Researcher: A histidine sits beside exposed hydrophobic side chains on one helix of our target, a MarR family transcriptional regulator from Sharpea.

The target sequence is: MKDERSECALYGNLRKLGHFLFIYTGNKTGQRRALIFLDEKKETSQRELQTKLDIQSSSLAEMLGKMENEGLVERRKDEDDARKVLIRLSEKGHQEAKRQKAQLDAIQLQLFATLTEEEKDELLHLLDKLNVYWDQLRHDPEFLNQLEGVKKK

The starting minibinder is: HSENEEEIEELEEEIKIVKEKKKQVREERDEVVEKYKKFYIEVTEKDSDENKEENEEILDEMFDEVEDYGERIQALDQMLDILYEELEEVKNQ

In silico complex, binder last:
């Protein structure tokens, strides 16, 4: 028998897990995502990378500049279209991408190690349902109106 | 000619100012993240229900503050994108 509504408990637990992920898995994931994406692609345009990362062009330019200064990426102009900038990892960049991917995989395994495979499958199914529905809610004017009145979450 | 050069200099100076502001805001955000991390560790290592609900509210407020800085940084990035587009247009005249 529970003393409070399931929705209240679910809400609180999701927020608590969110704090954990932010604190312990880092808040600078953009460079890691760029490294992993570029390691999977041989070369990509700067525009394709910007779209994949979903960031402003000035933020991407700053990130690429830092990565280039660290020797992780290389830029070149496309031979067929000199206005098109192509991005690829250096050898050092590929090694760093593999290292960071392995670290991410290991952390994810540890985070969910207490769950059986069946429990993980059930949780994934439920989270997928919520993600689909919450994506609808963030475009629903009536729901957004309710949020405006609360402000504090 | 010299009109374009003067406009280019004004745009480049404005870009520099916005970049400096973005750096300052990012540094302020980083300070809040450090306080948030320290508070999280402090309250979670105490395995006590005392002030648990109040502490959770404080954590939520700290996260919201971090997100507010993120929104400010995004706005500065949007401003930079506009300024860079304007600079390119003037240079191509």
């Amino acid at each position: 028998m529970k003393d409070e509504r399931s929705e209240c408990a679910l809400y609180g637990n999701l927020r608590k897990l969110g704090h954990f992920l932010f604190i312990y898995t880092g808040n600078k994931t953009g460079q890691r995502r760029a490294l992993i994406f570029l390691d999977e692609k041989k070369e990509t345009s700067q525009r394709e990378l910007q779209t994949k990362l979903d960031i402003q062009s000035s933020s991407l330019a700053e990130m690429l500049g830092k990565m280039e200064n660290e020797g992780l990426v290389e830029r070149r102009k496309d031979e067929d279209d000199a206005r098109k900038v192509l991005i690829r990892l250096s050898e050092k960049g590929h090694q760093e991408a593999k290292r960071q991917k392995a670290q991410l995989d290991a952390i994810q395994l540890q985070l969910f190690a207490t769950l059986t495979e069946e429990e993980k499958d059930e949780l994934l199914h439920l989270l997928d349902k919520l993600n689909v529905y919450w994506d609808q809610l963030r475009h629903d004017p009536e729901f957004l109106n309710q949020l405006e009145g609360v402000k504090k979450k | 000619h010299s009109e374009n050069e003067e406009e280019i200099e004004e745009l480049e100076e404005e870009i520099k100012i916005v970049k400096e502001k973005k750096k300052q805001v990012r540094e302020e955000r980083d300070e809040v993240v450090e306080k948030y991390k320290k508070f999280y560790i402090e309250v979670t290592e105490k395995d006590s229900d005392e002030n648990k609900e109040e502490n959770e509210e404080i954590l939520d407020e700290m996260f919201d503050e971090v997100e507010d800085y993120g929104e400010r940084i995004q706005a500065l990035d949007q401003m930079l994108d506009i300024l860079y587009e304007e600079l390119e247009e003037v240079k191509n005249q």

How does the binder meet that histidine?

Modeller: Binder Y36 and D60 hydrogen-bond to it, target H19, while binder aromatics cover nearby F20, F22, I23 and Y24. Farther along, the binder's second helix meets target Q56 to S59. All structures and binding changes here are computed by structure prediction, not measured in the lab.

Researcher: What does R29I+K37D+E56R+L80T do to the binder?

Modeller: Predicted binding is far weaker, with no reliable pose. K37 lay against target I23 and L80 against target S58, so shorter, polar replacements may cover them poorly.

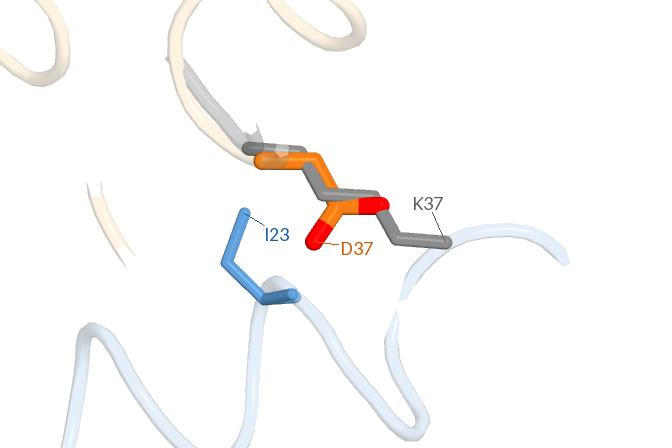
K37D near target I23, with the old side chain gray, the new one orange and target residues blue. Dashes in these pictures mark polar contacts in a single prediction; the description keeps to bonds found in a majority of the models.

Researcher: And R26K+I41T+E56F+D81E?

Modeller: It ranks much worse. Binder T41 gains a hydrogen bond to target Y24, and F56 rests on target R15 and K16. However, position 26 loses its salt bridge to target E62, and the longer E81 loses aspartate's hydrogen bonds to target S57 and S58. Those losses probably outweigh the gains.

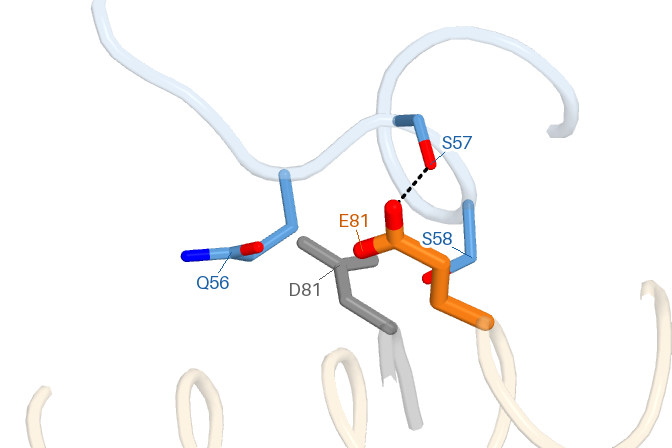
D81E beside target Q56, S57 and S58.

Researcher: What about R26F+D60S+D81Q?

Modeller: This is predicted to be strongly deleterious, leaving the placement uncertain. It removes the charges that paired binder R26 with target E62 and binder D60 with target R15, and again alters D81.

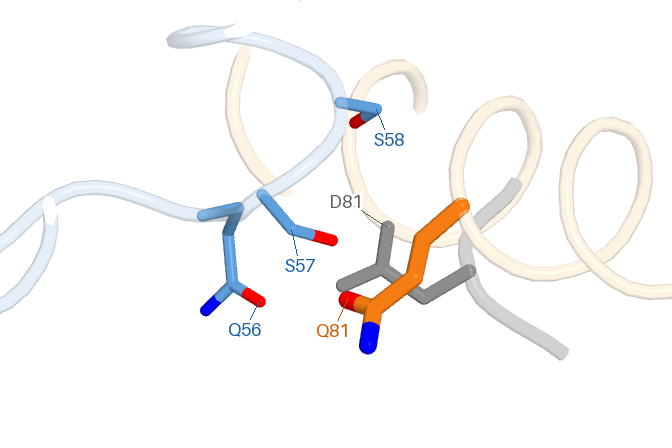
D81Q with target Q56, S57 and S58.

Researcher: How does Y36Q+I41W+D64Y fare?

Modeller: It is predicted to diminish binding sharply, and no dependable pose emerges. Glutamine lacks the ring that Y36 laid across target H19, F22 and I23, though the two bulky additions could also interfere.

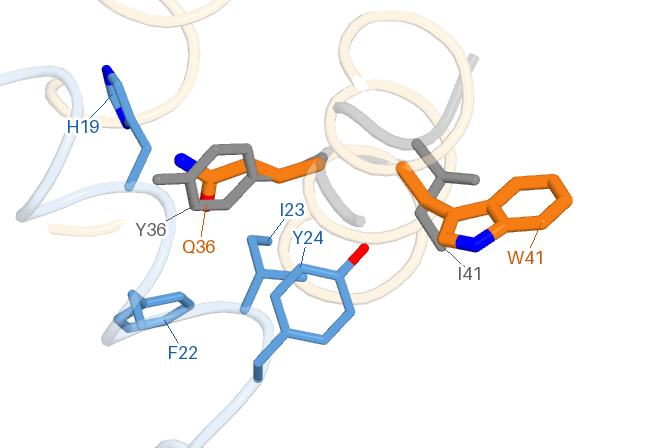
Y36Q+I41W overlaid on the earlier pose, with target H19, F22, I23 and Y24.

Researcher: Next is K22L+V33F+D47K+D77F.

Modeller: That ranks better and becomes the current lead. Binder V33 met only target F22, whereas F33 also reaches I23 and N27. F77 gives up side-chain hydrogen bonds to target S58 and S59, but keeps the backbone bond and spreads over Q56, S58, S59 and E62. Binder R29 gains a hydrogen bond to target N27. Broader coverage plausibly offsets the lost salt bridge from binder K22 to target E62, though no mutation is isolated.

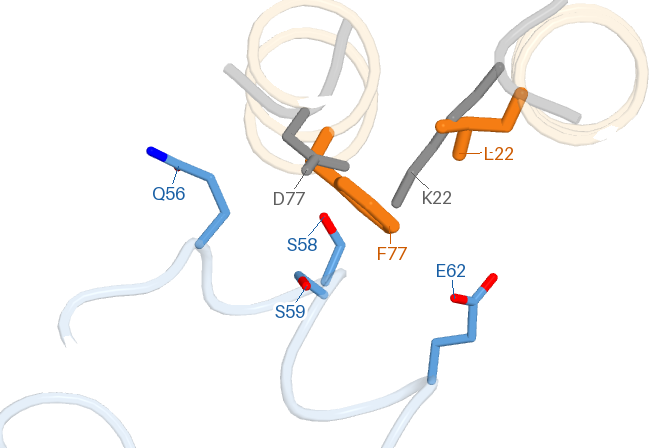
D77F+K22L near target Q56, S58, S59 and E62.

Researcher: On that lead, what does Y36F+L59V+L80M+D81N do?

Modeller: It is predicted to destabilize the complex greatly, with no trustworthy pose. Phenylalanine lacks the hydroxyl for Y36's bond to target H19, and valine has less reach toward that histidine than L59. D81's charge also disappears from beside target S57 and S58.

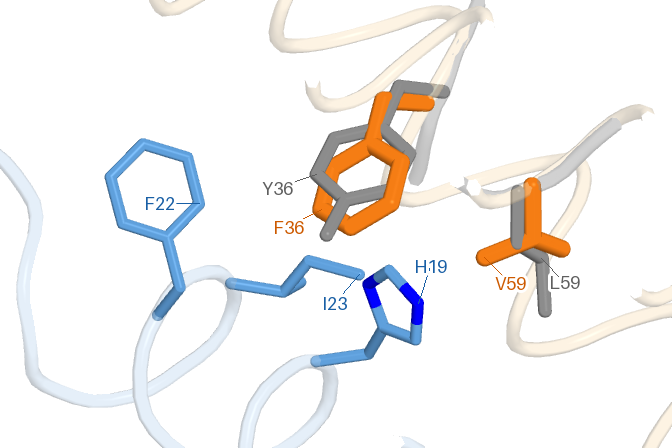
Y36F+L59V overlaid on the earlier pose, with target H19, F22 and I23.

Researcher: And Y36F+D60N+F63L+L80Q?

Modeller: Predicted binding falls steeply, and the pose is unresolved. Both hydrogen-bond partners of target H19 change, asparagine cannot form the salt bridge to target R15, and binder F63's ring leaves target F22.

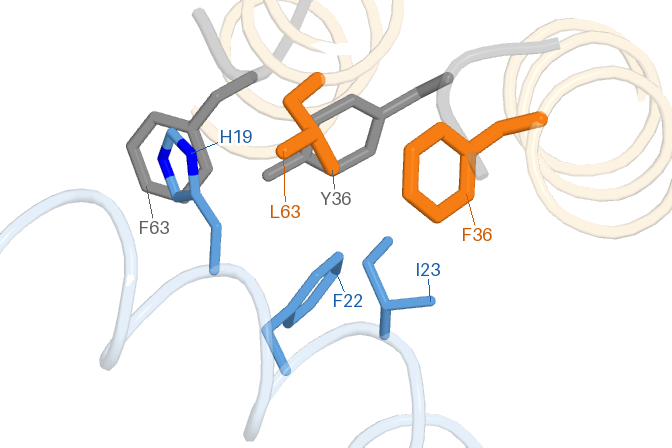
Y36F+F63L beside target H19, F22 and I23.

Researcher: What happens with L59I+E67M+F77D?

Modeller: This step ranks far worse. Binder I59 still contacts target H19, and M67 settles against target F22. D77 regains hydrogen bonds to target S58 and S59 but covers less surface, while binder F33 and Y40 lose target I23 and F20, respectively. That suggests the ring suits position 77 better, without proving it.

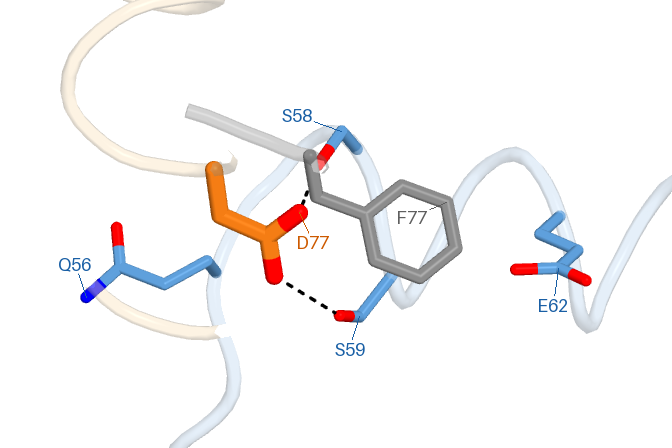
F77D with target Q56, S58, S59 and E62.

Researcher: How about S48D+D64A+Q78D?

Modeller: It is predicted to boost binding, and takes over as the current lead. Binder Q78 simply rested against target Q56, whereas D78 hydrogen-bonds to it. Binder Q74 adds a backbone bond to Q56, and D30 a salt bridge to target K28. These polar links may explain the gain, since positions 48 and 64 make no lasting contact before or after.

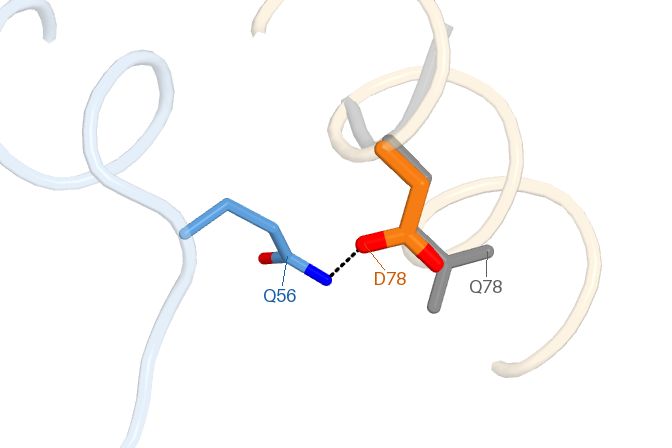
Q78D beside target Q56.

Researcher: From there, R29L+Y36S+E56L+Q74I?

Modeller: Predicted binding is much weaker. Binder S36 merely grazes target I23, losing tyrosine's hold on H19 and F22. Position 29's hydrogen bond to target N27 goes, as does binder D30's salt bridge. L56's new contact with target K16 apparently cannot compensate.

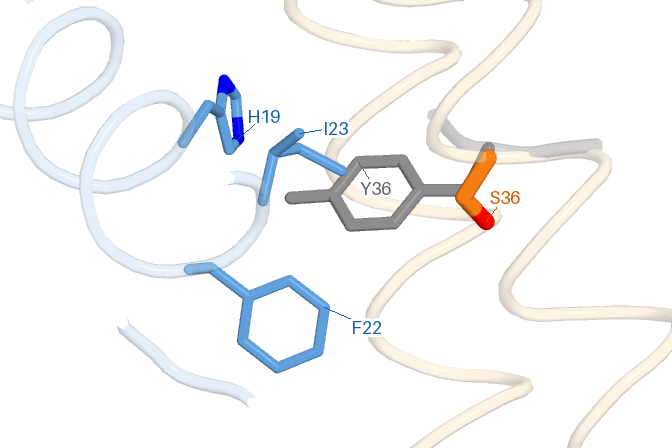
Y36S near target H19, F22 and I23.

Researcher: What of Y40V+Q74S+F77Y?

Modeller: The mutations are predicted to be highly deleterious, with no credible pose. Valine is probably too small to span target H19, F20, I23 and Y24 as Y40 did. The effect of adding a hydroxyl at 77 cannot be separated out.

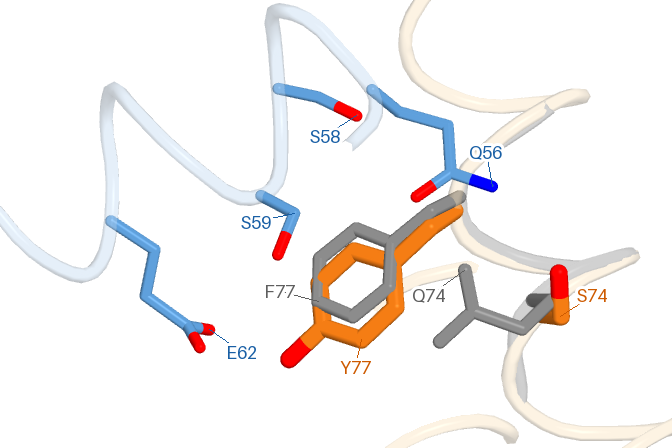
F77Y+Q74S overlaid on the earlier pose, with target Q56, S58, S59 and E62.

Researcher: And E9K+E57K+M79Q?

Modeller: It ranks worse. Only binder E57 even brushed the target, at R15, so contacts explain little. Added positive charge might be unwelcome near that arginine.

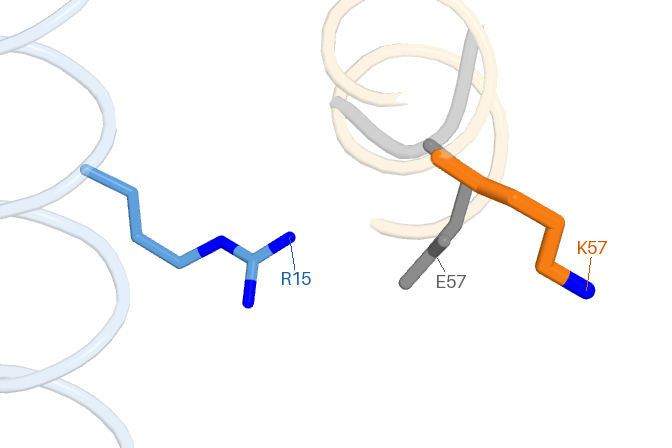
E57K near target R15.

Researcher: What does Y36N+D60Y+Q74T+D81Y give?

Modeller: A large drop in predicted binding, without a settled pose. Position 36 loses its ring, and bulky tyrosines replace the compact aspartates that bonded to target R15 and H19, and to S57 and S58.

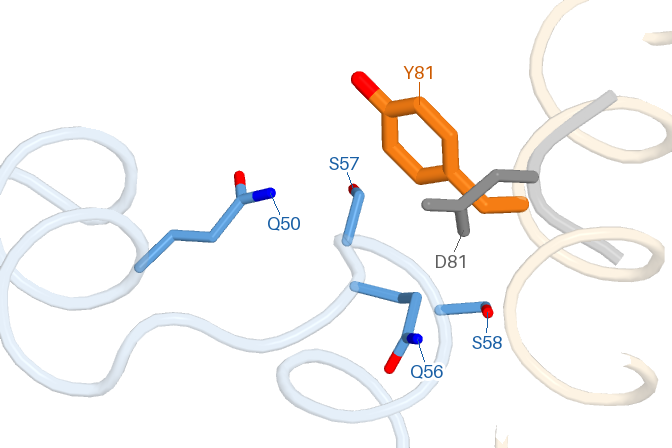
D81Y overlaid on the earlier pose, with target Q50, Q56, S57 and S58.

Researcher: How does D30Q+Y36W+Y40L+D78T compare?

Modeller: It ranks far below the current lead and cannot be placed reliably. Both tyrosines over the target's hydrophobic patch change shape and lose their hydroxyls. The acids that met target K28 and Q56 go too.

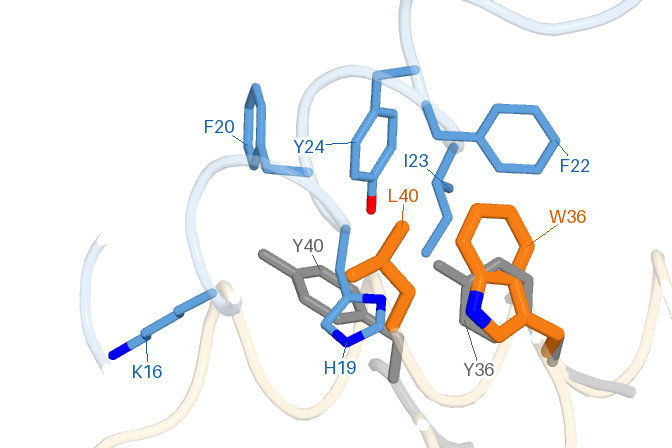
Y40L+Y36W overlaid on the earlier pose, with target K16, H19, F20, F22, I23 and Y24.

Researcher: And F33Y+Y36R+F63A?

Modeller: That is predicted to destabilize the complex severely, leaving the pose in doubt. All three original rings contacted target F22. Alanine likely leaves a gap there, and arginine brings charge to a largely nonpolar surface.

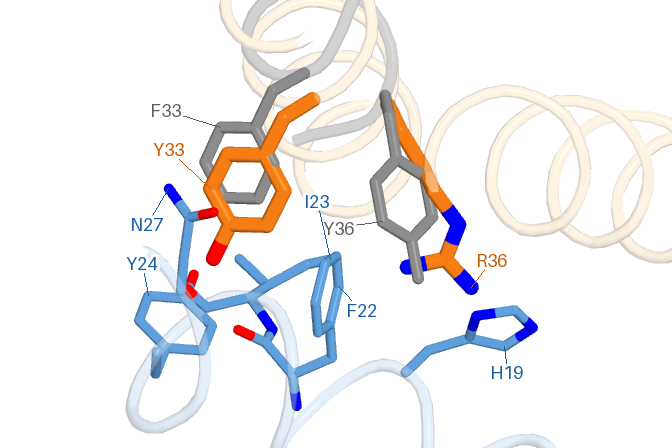
Y36R+F33Y overlaid on the earlier pose, with target H19, F22, I23, Y24 and N27.

Researcher: Which design is best overall?

Modeller: The one carrying K22L+V33F+D47K+D77F and S48D+D64A+Q78D. It ranks far better than the start, with a confidently predicted interface.

Its sequence is: HSENEEEIEELEEEIKIVKEKLKQVREERDEVFEKYKKFYIEVTEKKDDENKEENEEILDEMFAEVEDYGERIQALFDMLDILYEELEEVKNQ

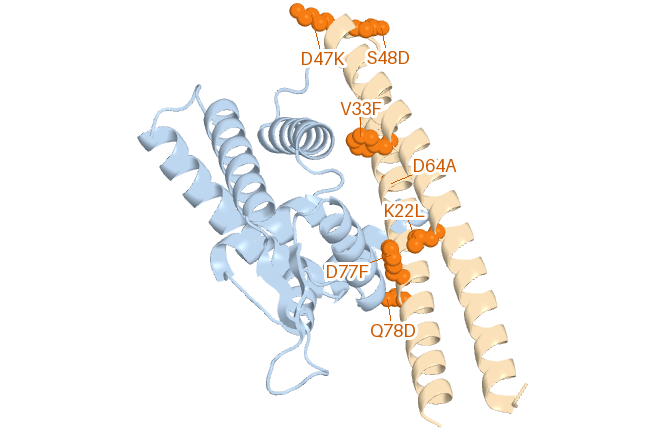
The final complex, target pale blue and binder pale orange, with side chains that differ from the start as orange spheres.

Researcher: So what does this target want?

Modeller: The predictions favor aromatics at binder positions 33, 36, 40 and 63 over target H19 to Y24, supported by nonpolar L59 and V66, with Y36 and D60 hydrogen-bonding to H19. Around target Q56 to S59, they favor phenylalanine at 77, leucine at 80 and short acids at 78 and 81. Binder R26, D30 and D60 supply complementary charges for target E62, K28 and R15.

They disfavor shrinking those rings or disturbing those acids. Every variant replacing binder Y36, D60 or D81 ranks far worse, although each carries other mutations too, so these preferences remain inferences.